# Designing a minibinder for a Clostridium phosphotransferase IIB subunit

The target is the lactose/cellobiose-specific IIB subunit of a Clostridium phosphotransferase system.

Target sequence: MKIVLVCLNGMSTGDLVNKMNKISIEKNLDLDITGVGYTDIVKEIDGASVILLGPQVKHYIRKVREMAEPKEIPVQIIDHITYGMRNADKVIDLALNIAKK

Starting binder, 93 residues: SKEKWEKIMKEFKKKANEILEERGLEADFLEVVIEDDDDDDESYLVFFIKVGNSEIFFFINKEKGELTVFAYEEDEVFKEIAEELEKLLEELI

Here is the predicted structure of the unmutated complex.
Amino acid sequence: MKIVLVCLNGMSTGDLVNKMNKISIEKNLDLDITGVGYTDIVKEIDGASVILLGPQVKHYIRKVREMAEPKEIPVQIIDHITYGMRNADKVIDLALNIAKK
Amino acid sequence: SKEKWEKIMKEFKKKANEILEERGLEADFLEVVIEDDDDDDESYLVFFIKVGNSEIFFFINKEKGELTVFAYEEDEVFKEIAEELEKLLEELI
């Protein structure tokens, strides 16, 4: 399952992606987790099961949904508390609950 | 009180911009909001600052008055800024 995380630039997701990868391995979830900046979403959208937006890009949600809707990819915003604490377990749970199967 | 939290939010924005400007910096992203946590039914003041690759979140639990800090991709200049902002919030609470 491919999870695309979107933040203001691709560098700010690195710690969260690392934590999510550790959990994916420990729980045998077989997740493909990719962090990108907003301008690079088009490069990663193909094959994505879910797109999650960091709080710094939440106001782009309408435009991201316009890209994702033809492919039936759900888009959700990660809340400030979950993102700010880098709560990778909750981000994975959010992704699994809404992802295209 | 509600008035207390609004004063802290306003003062933080002002002082954070001043601290950054003194160093010739500007935040790429600065946001102060109130957010409820679904898991514990508590409400938080959230202070989010991004400068370059560095990000910092301050959380003040509105009921307990407790400050929690999460900082990412820090360099030495950003660590100094983060320490000043943490001290500011501790004084305002």

The site includes the target's helical His80, Ile81, Tyr83, Gly84, Met85 and Lys90, and loop residues Pro55, Gln56 and Arg86. Four binder strands face it. All structures and binding outcomes here are computed, not measured. Each variant is compared with the parent sequence, the best design up to that point.

## 1. Phe59Val

Does Phe59Val make a better or a worse binder? A far worse one, by prediction. On binder strand 3, Phe59 covers the target's His80, Ile81, Gly84 and Met85. The variant cannot be placed reliably, probably because valine is too small to span this patch.

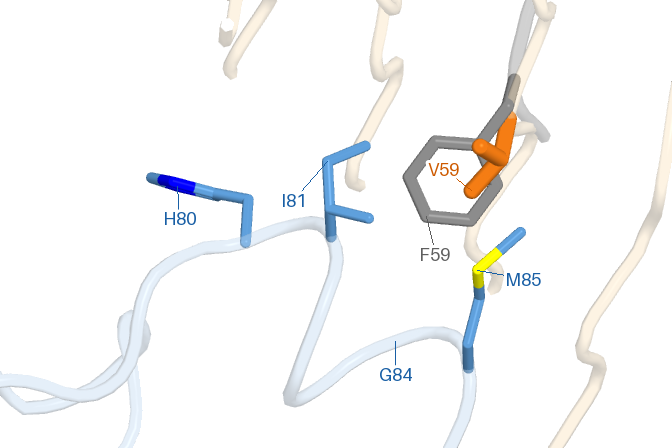
Phe59Val beside target His80, Ile81, Gly84 and Met85, with the old side chain gray, the new one orange and target residues blue. Here and below, any dashes link polar atoms that lie close in one sampled model; only those that persist from model to model count as bonds in the text.

## 2. Phe57Leu

Will Phe57Leu engage the target more strongly? No, less strongly, as modelled. Phe57, also on strand 3, lies against the target's Tyr83 and Gly84. Leucine leaves the pose uncertain, suggesting that a flat ring suits the backbone exposed at glycine.

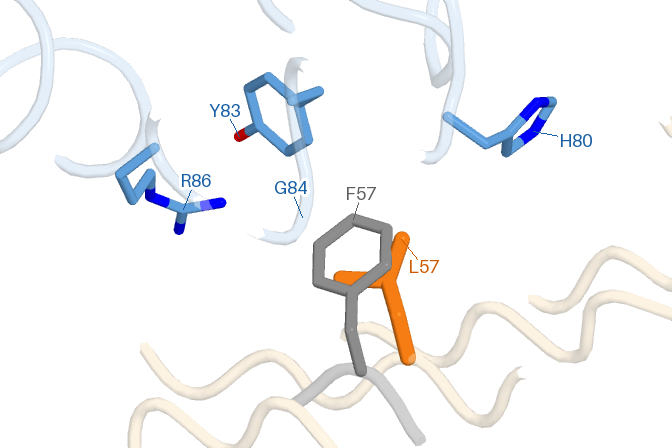
Phe57Leu with target His80, Tyr83, Gly84 and Arg86.

## 3. Glu55Arg

Does Glu55Arg make the binder less sticky? Yes, much less, in the prediction. Glu55 on strand 3 hydrogen-bonds to target Gln56 and forms a salt bridge with target Arg86. No dependable pose emerges with arginine, which probably turns that attraction into repulsion.

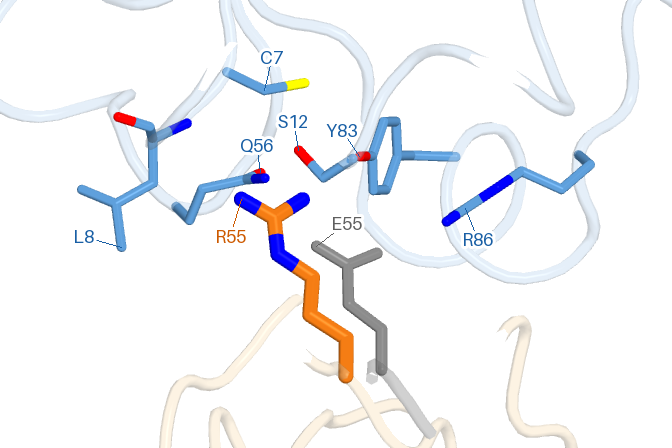
Glu55Arg overlaid on the parent's pose, near target Gln56, Tyr83 and Arg86.

## 4. Phe57Glu

Does Phe57Glu improve binding? No, predicted binding declines sharply, and the pose is unresolved. Glutamate removes the ring from target Tyr83 and Gly84 and would probably leave a charge partly buried there.

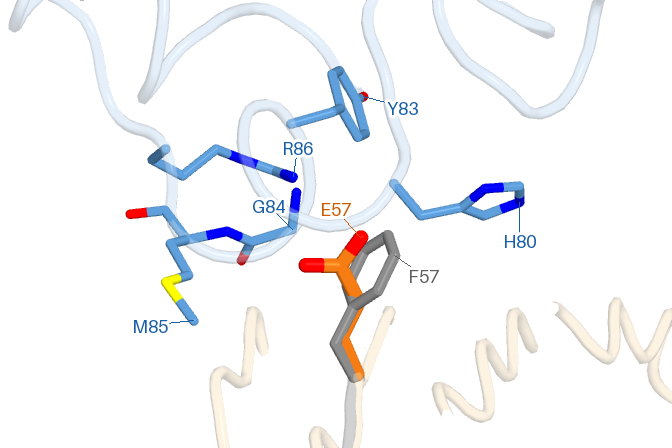
Phe57Glu overlaid on the parent's pose, near target Tyr83, Gly84 and Met85.

## 5. Thr68Lys

How does Thr68Lys fare? It is predicted to fare better and joins the parent sequence. Neither side chain at this strand 4 position keeps consistent contact with the target. Binder Asp37 gains a salt bridge with target Lys90, so the benefit may be indirect.

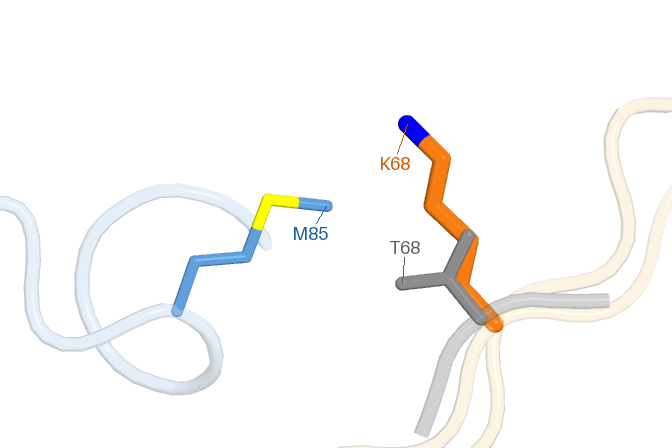
Thr68Lys with target Met85.

## 6. Glu35Asp

Would Glu35Asp lose grip on the target? Yes, its modelled grip loosens greatly. Despite sitting near the target's negative Asp79, Glu35 on strand 1 hydrogen-bonds to the His80 side chain and the backbone of His80 and Ile81. Aspartate gives no reliable pose; one carbon shorter, it probably cannot reach these partners.

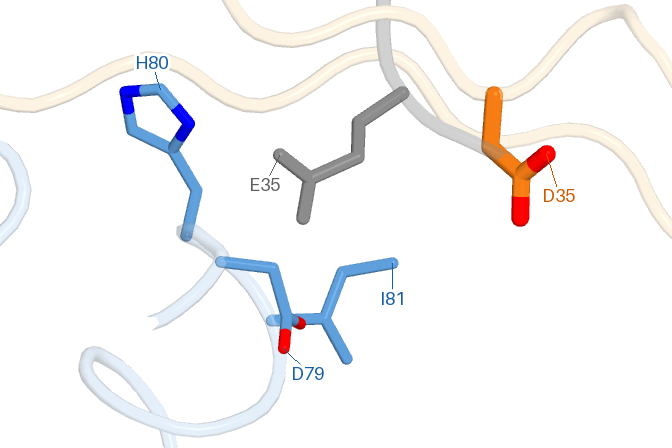
Glu35Asp overlaid on the parent's pose, with target Asp79, His80 and Ile81.

## 7. Phe29Leu and Tyr44Thr

Do Phe29Leu and Tyr44Thr together make a better or a worse binder? A far worse one, by prediction, with no settled placement. Phe29 on strand 1 rests against target Gln56, and Tyr44 on strand 2 against target Ile81. Both swaps remove a ring, and neither can be blamed alone.

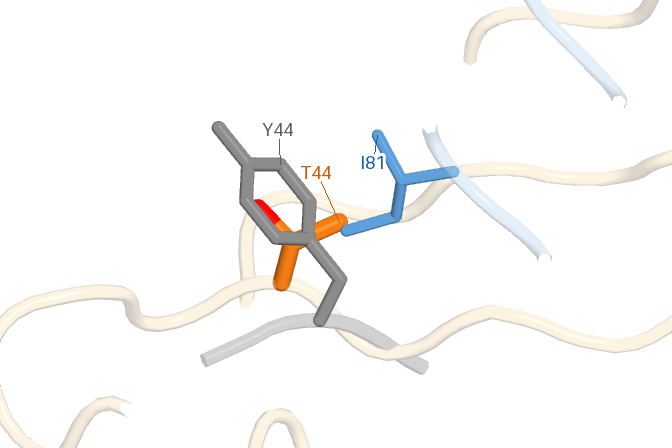
Tyr44Thr with target Ile81.

## 8. Gly52Pro

Will Gly52Pro engage the target more strongly? No, far less strongly, as modelled, and its pose is uncertain. Gly52 only grazes target Asn9, so contacts explain little. Rigid proline may distort the binder loop that glycine occupies.

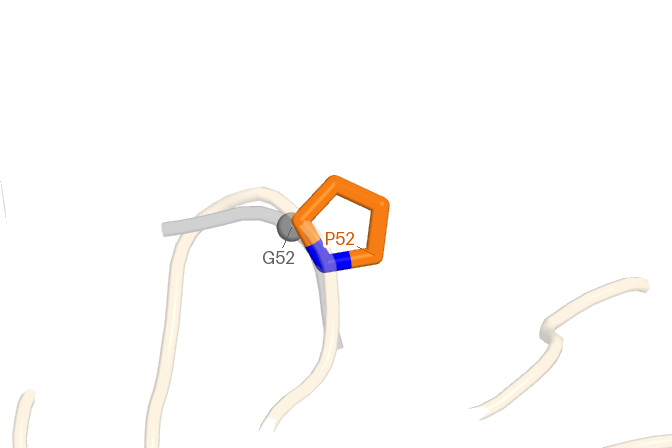
Gly52Pro, with no target residue close enough to draw.

## 9. Tyr72His

Does Tyr72His make the binder less sticky? No, it is predicted to be about equally sticky, and the parent stays. On strand 4, histidine preserves tyrosine's hydrogen bond to the target's Gly84 backbone and its contact with Arg86, so either polar ring seems adequate. Binder Glu55 adds a hydrogen bond to target Tyr83 without evident benefit.

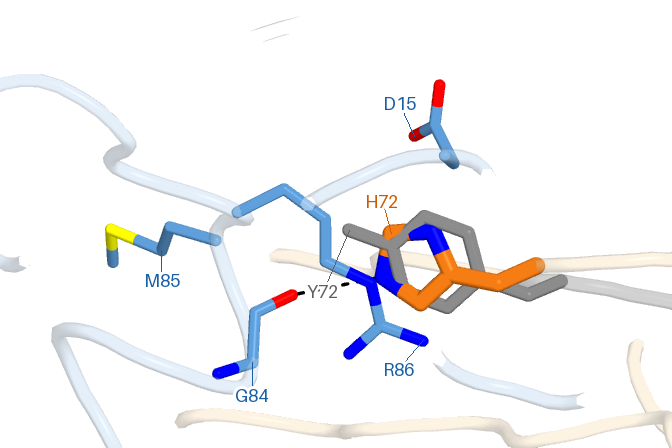
Tyr72His with target Asp15, Gly84, Met85 and Arg86.

## 10. Val46Ala

Does Val46Ala improve binding? No, predicted binding falls steeply. Val46 on strand 2 sits against target His80. Alanine yields no trustworthy pose, perhaps because losing two methyl groups leaves a gap beside that ring.

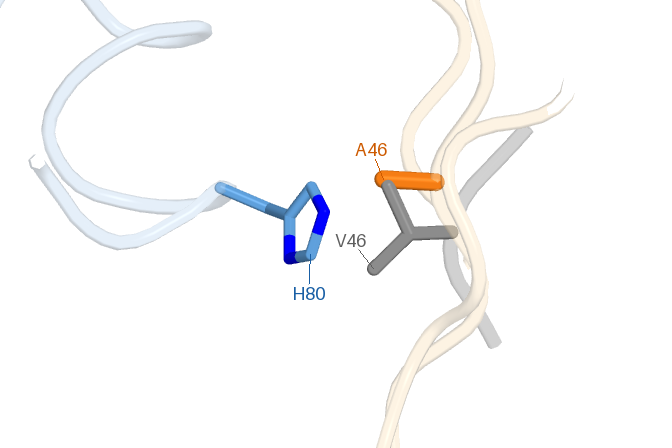
Val46Ala with target His80.

## 11. Phe29His and Phe48Asn

How does the variant with Phe29His and Phe48Asn fare? Better, by prediction, and both swaps are carried forward. His29 keeps the contact with target Gln56. On strand 2, Phe48 lay against target Pro55 and Gln56, whereas Asn48 hydrogen-bonds to Gln56. Polar partners may suit that glutamine's amide, though the two swaps' contributions cannot be separated.

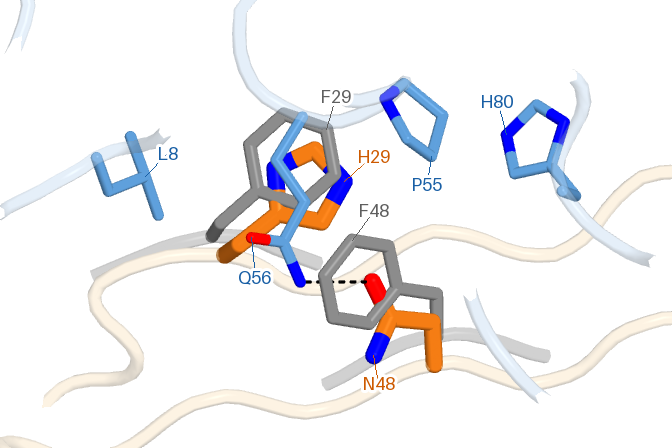
Phe48Asn and Phe29His with target Leu8, Pro55, Gln56 and His80.

## 12. Phe57Leu

Would Phe57Leu lose grip in the updated parent? Yes, its modelled grip loosens greatly, and the pose is again unresolved. Phe57 still covers target Tyr83 and Gly84, and the swaps adopted since evidently do not make its ring dispensable.

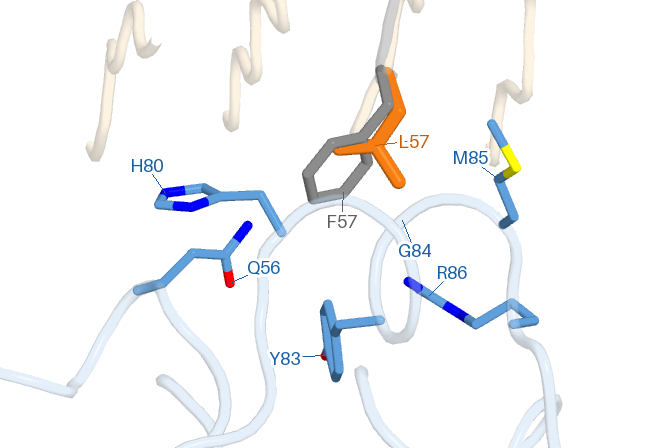
Phe57Leu overlaid on the parent's pose, near target His80, Tyr83 and Gly84.

## 13. Asp36Glu

Does Asp36Glu make a better or a worse binder? Neither; it is predicted to be comparable and is not kept. Both acids at this strand 1 position merely brush target Ile81, so the extra length has little to act on.

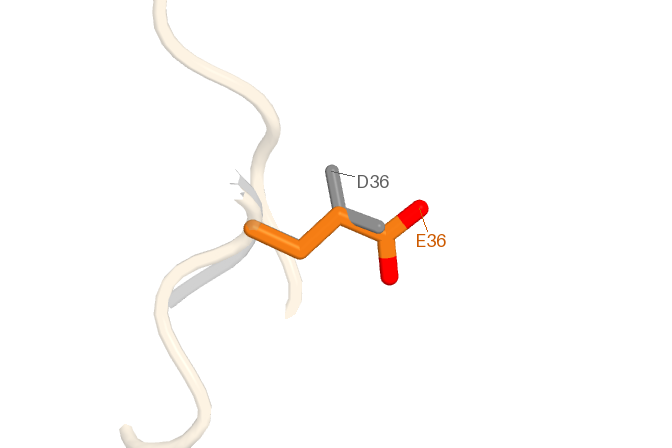
Asp36Glu, with no target residue near enough to show.

## 14. Glu35Ile

Will Glu35Ile engage the target more strongly? No, less strongly, as modelled. Isoleucine touches target His80 but makes none of glutamate's hydrogen bonds. Binder Val33 also loses His80, and binder Asp37 its salt bridge with target Lys90. Those hydrogen bonds apparently outweigh any relief from removing a charge near target Asp79.

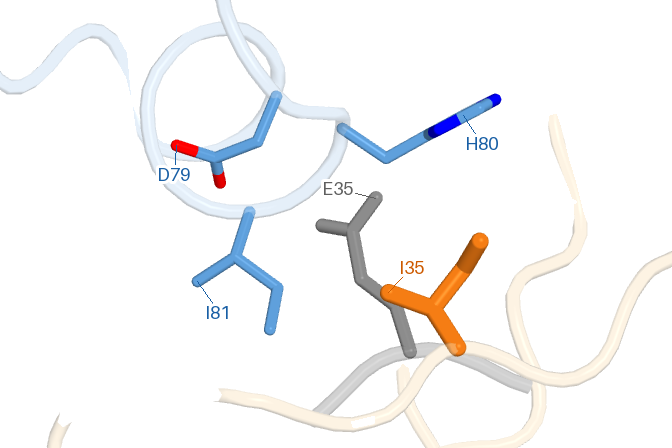
Glu35Ile with target Asp79, His80 and Ile81.

## 15. Phe57Trp

Does Phe57Trp make the binder less sticky? No, it is predicted to be stickier, and becomes the parent sequence. Tryptophan keeps target Tyr83 and Gly84 and also reaches Pro55, Gln56 and His80, although binder Phe59 gives up His80. The broader ring probably helps by joining the target's loop and helix in one contact surface.

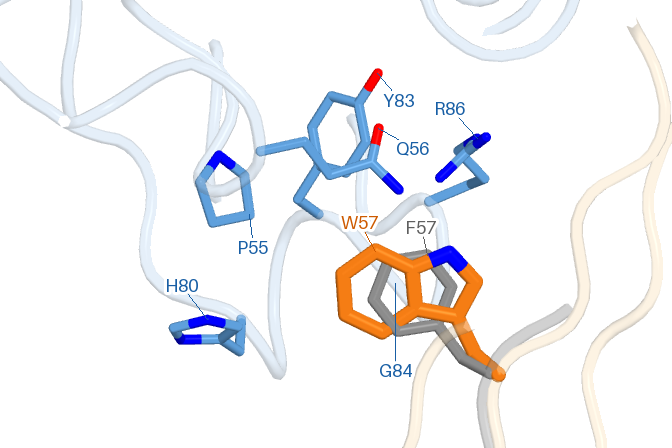
Phe57Trp with target Pro55, Gln56, His80, Tyr83, Gly84 and Arg86.

## 16. Ile56Val

Does Ile56Val improve binding? No, predicted binding is on a par, and the parent stays. Although it lies on strand 3, this binder position makes no lasting target contact with either side chain.

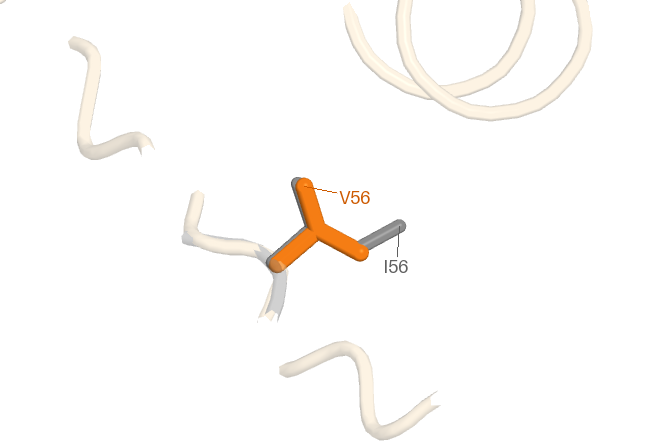
Ile56Val, with no target residue within drawing range.

## 17. Glu73Trp

How does Glu73Trp fare? Worse, by prediction. Glu73, in a binder loop, skims target Met11, while tryptophan finds no stable partner. Binder His29 and Tyr44 gain contacts with target Leu8 and Met85, respectively. However, binder Asp39 no longer nestles against target Lys90, and Tyr72 loses its hydrogen bond to the target's Gly84 backbone, which may explain the decline.

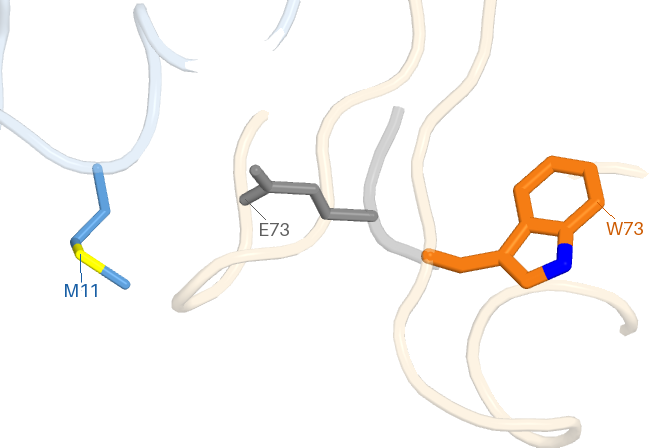
Glu73Trp with target Met11.

## 18. Asn48Gln

Would Asn48Gln lose grip? Yes, its modelled grip loosens. Glutamine still hydrogen-bonds to target Gln56, but binder Trp57 loses contact with that residue. The longer side chain may disturb the fit around tryptophan.

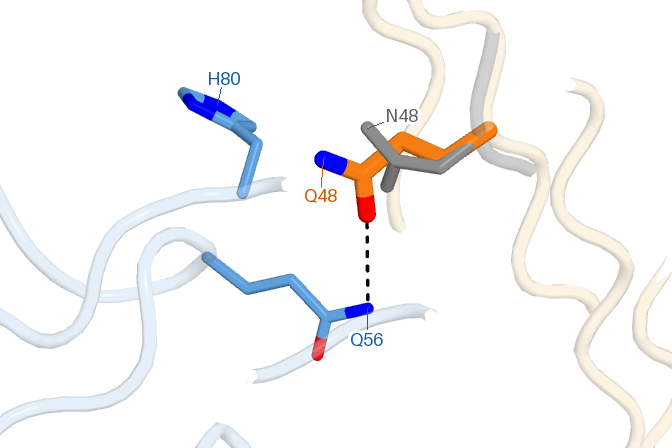
Asn48Gln with target Gln56 and His80.

## 19. Asp36Glu and Lys50Ser

Do Asp36Glu and Lys50Ser make a better or a worse binder? Neither; the prediction is comparable, and the parent stays. Glu36 again only brushes target Ile81. On strand 2, Ser50 trades lysine's contact with target Leu8 for a hydrogen bond to target Gln56, apparently an even exchange.

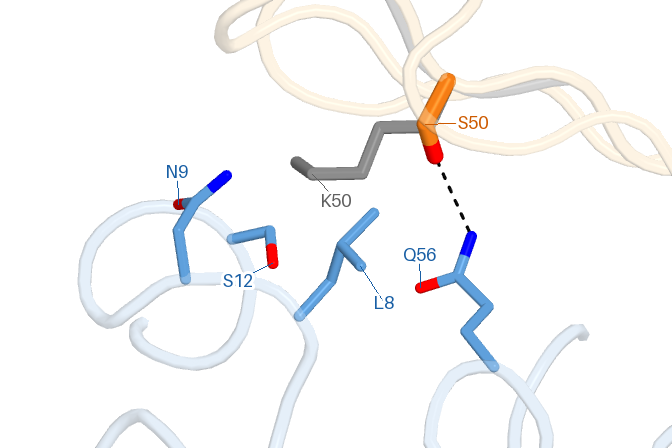
Lys50Ser with target Leu8, Asn9, Ser12 and Gln56.

## The resulting design

The best design, from variant 15, carries Phe29His, Phe48Asn, Phe57Trp and Thr68Lys. It is predicted to bind far better than the starting binder, with a confidently modelled interface.

Final sequence: SKEKWEKIMKEFKKKANEILEERGLEADHLEVVIEDDDDDDESYLVFNIKVGNSEIWFFINKEKGELKVFAYEEDEVFKEIAEELEKLLEELI

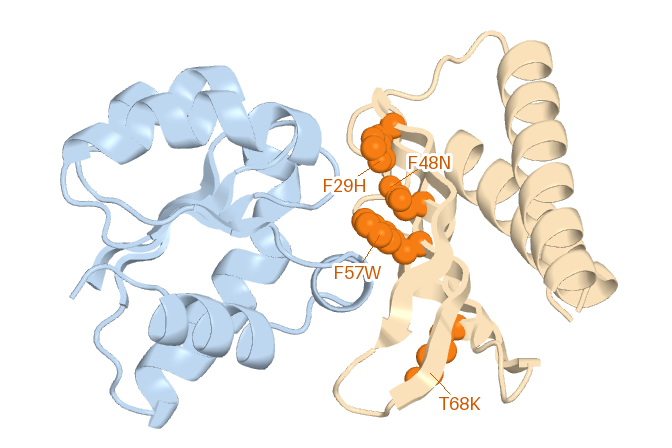
The final complex, with the target pale blue, the binder pale orange and side chains changed from the start as orange spheres.

## What this target wants

The predictions favor broad aromatic cover over the target's helix from His80 to Met85. Binder position 57 does best with tryptophan, position 59 prefers phenylalanine to valine, and position 46 prefers valine to alanine beside target His80.

Around this core, they favor polar groups of matching length and charge. Binder Glu35 reaches the backbone of target His80 and Ile81, Glu55 pairs with target Arg86, and Asp37 and Asp39 meet target Lys90. Binder His29 and Asn48, favored as a pair, suit target Gln56. Position 72 accepts tyrosine or histidine, and Lys68 seems to help indirectly.

The predictions argue against leucine or glutamate at 57, shortening Glu35 or making it nonpolar, reversing the charge at 55, lengthening Asn48, and combining Leu29 with Thr44. In the binder's loops, they disfavor proline at 52 and tryptophan at 73. Conservative swaps at 36 and 56 make little predicted difference.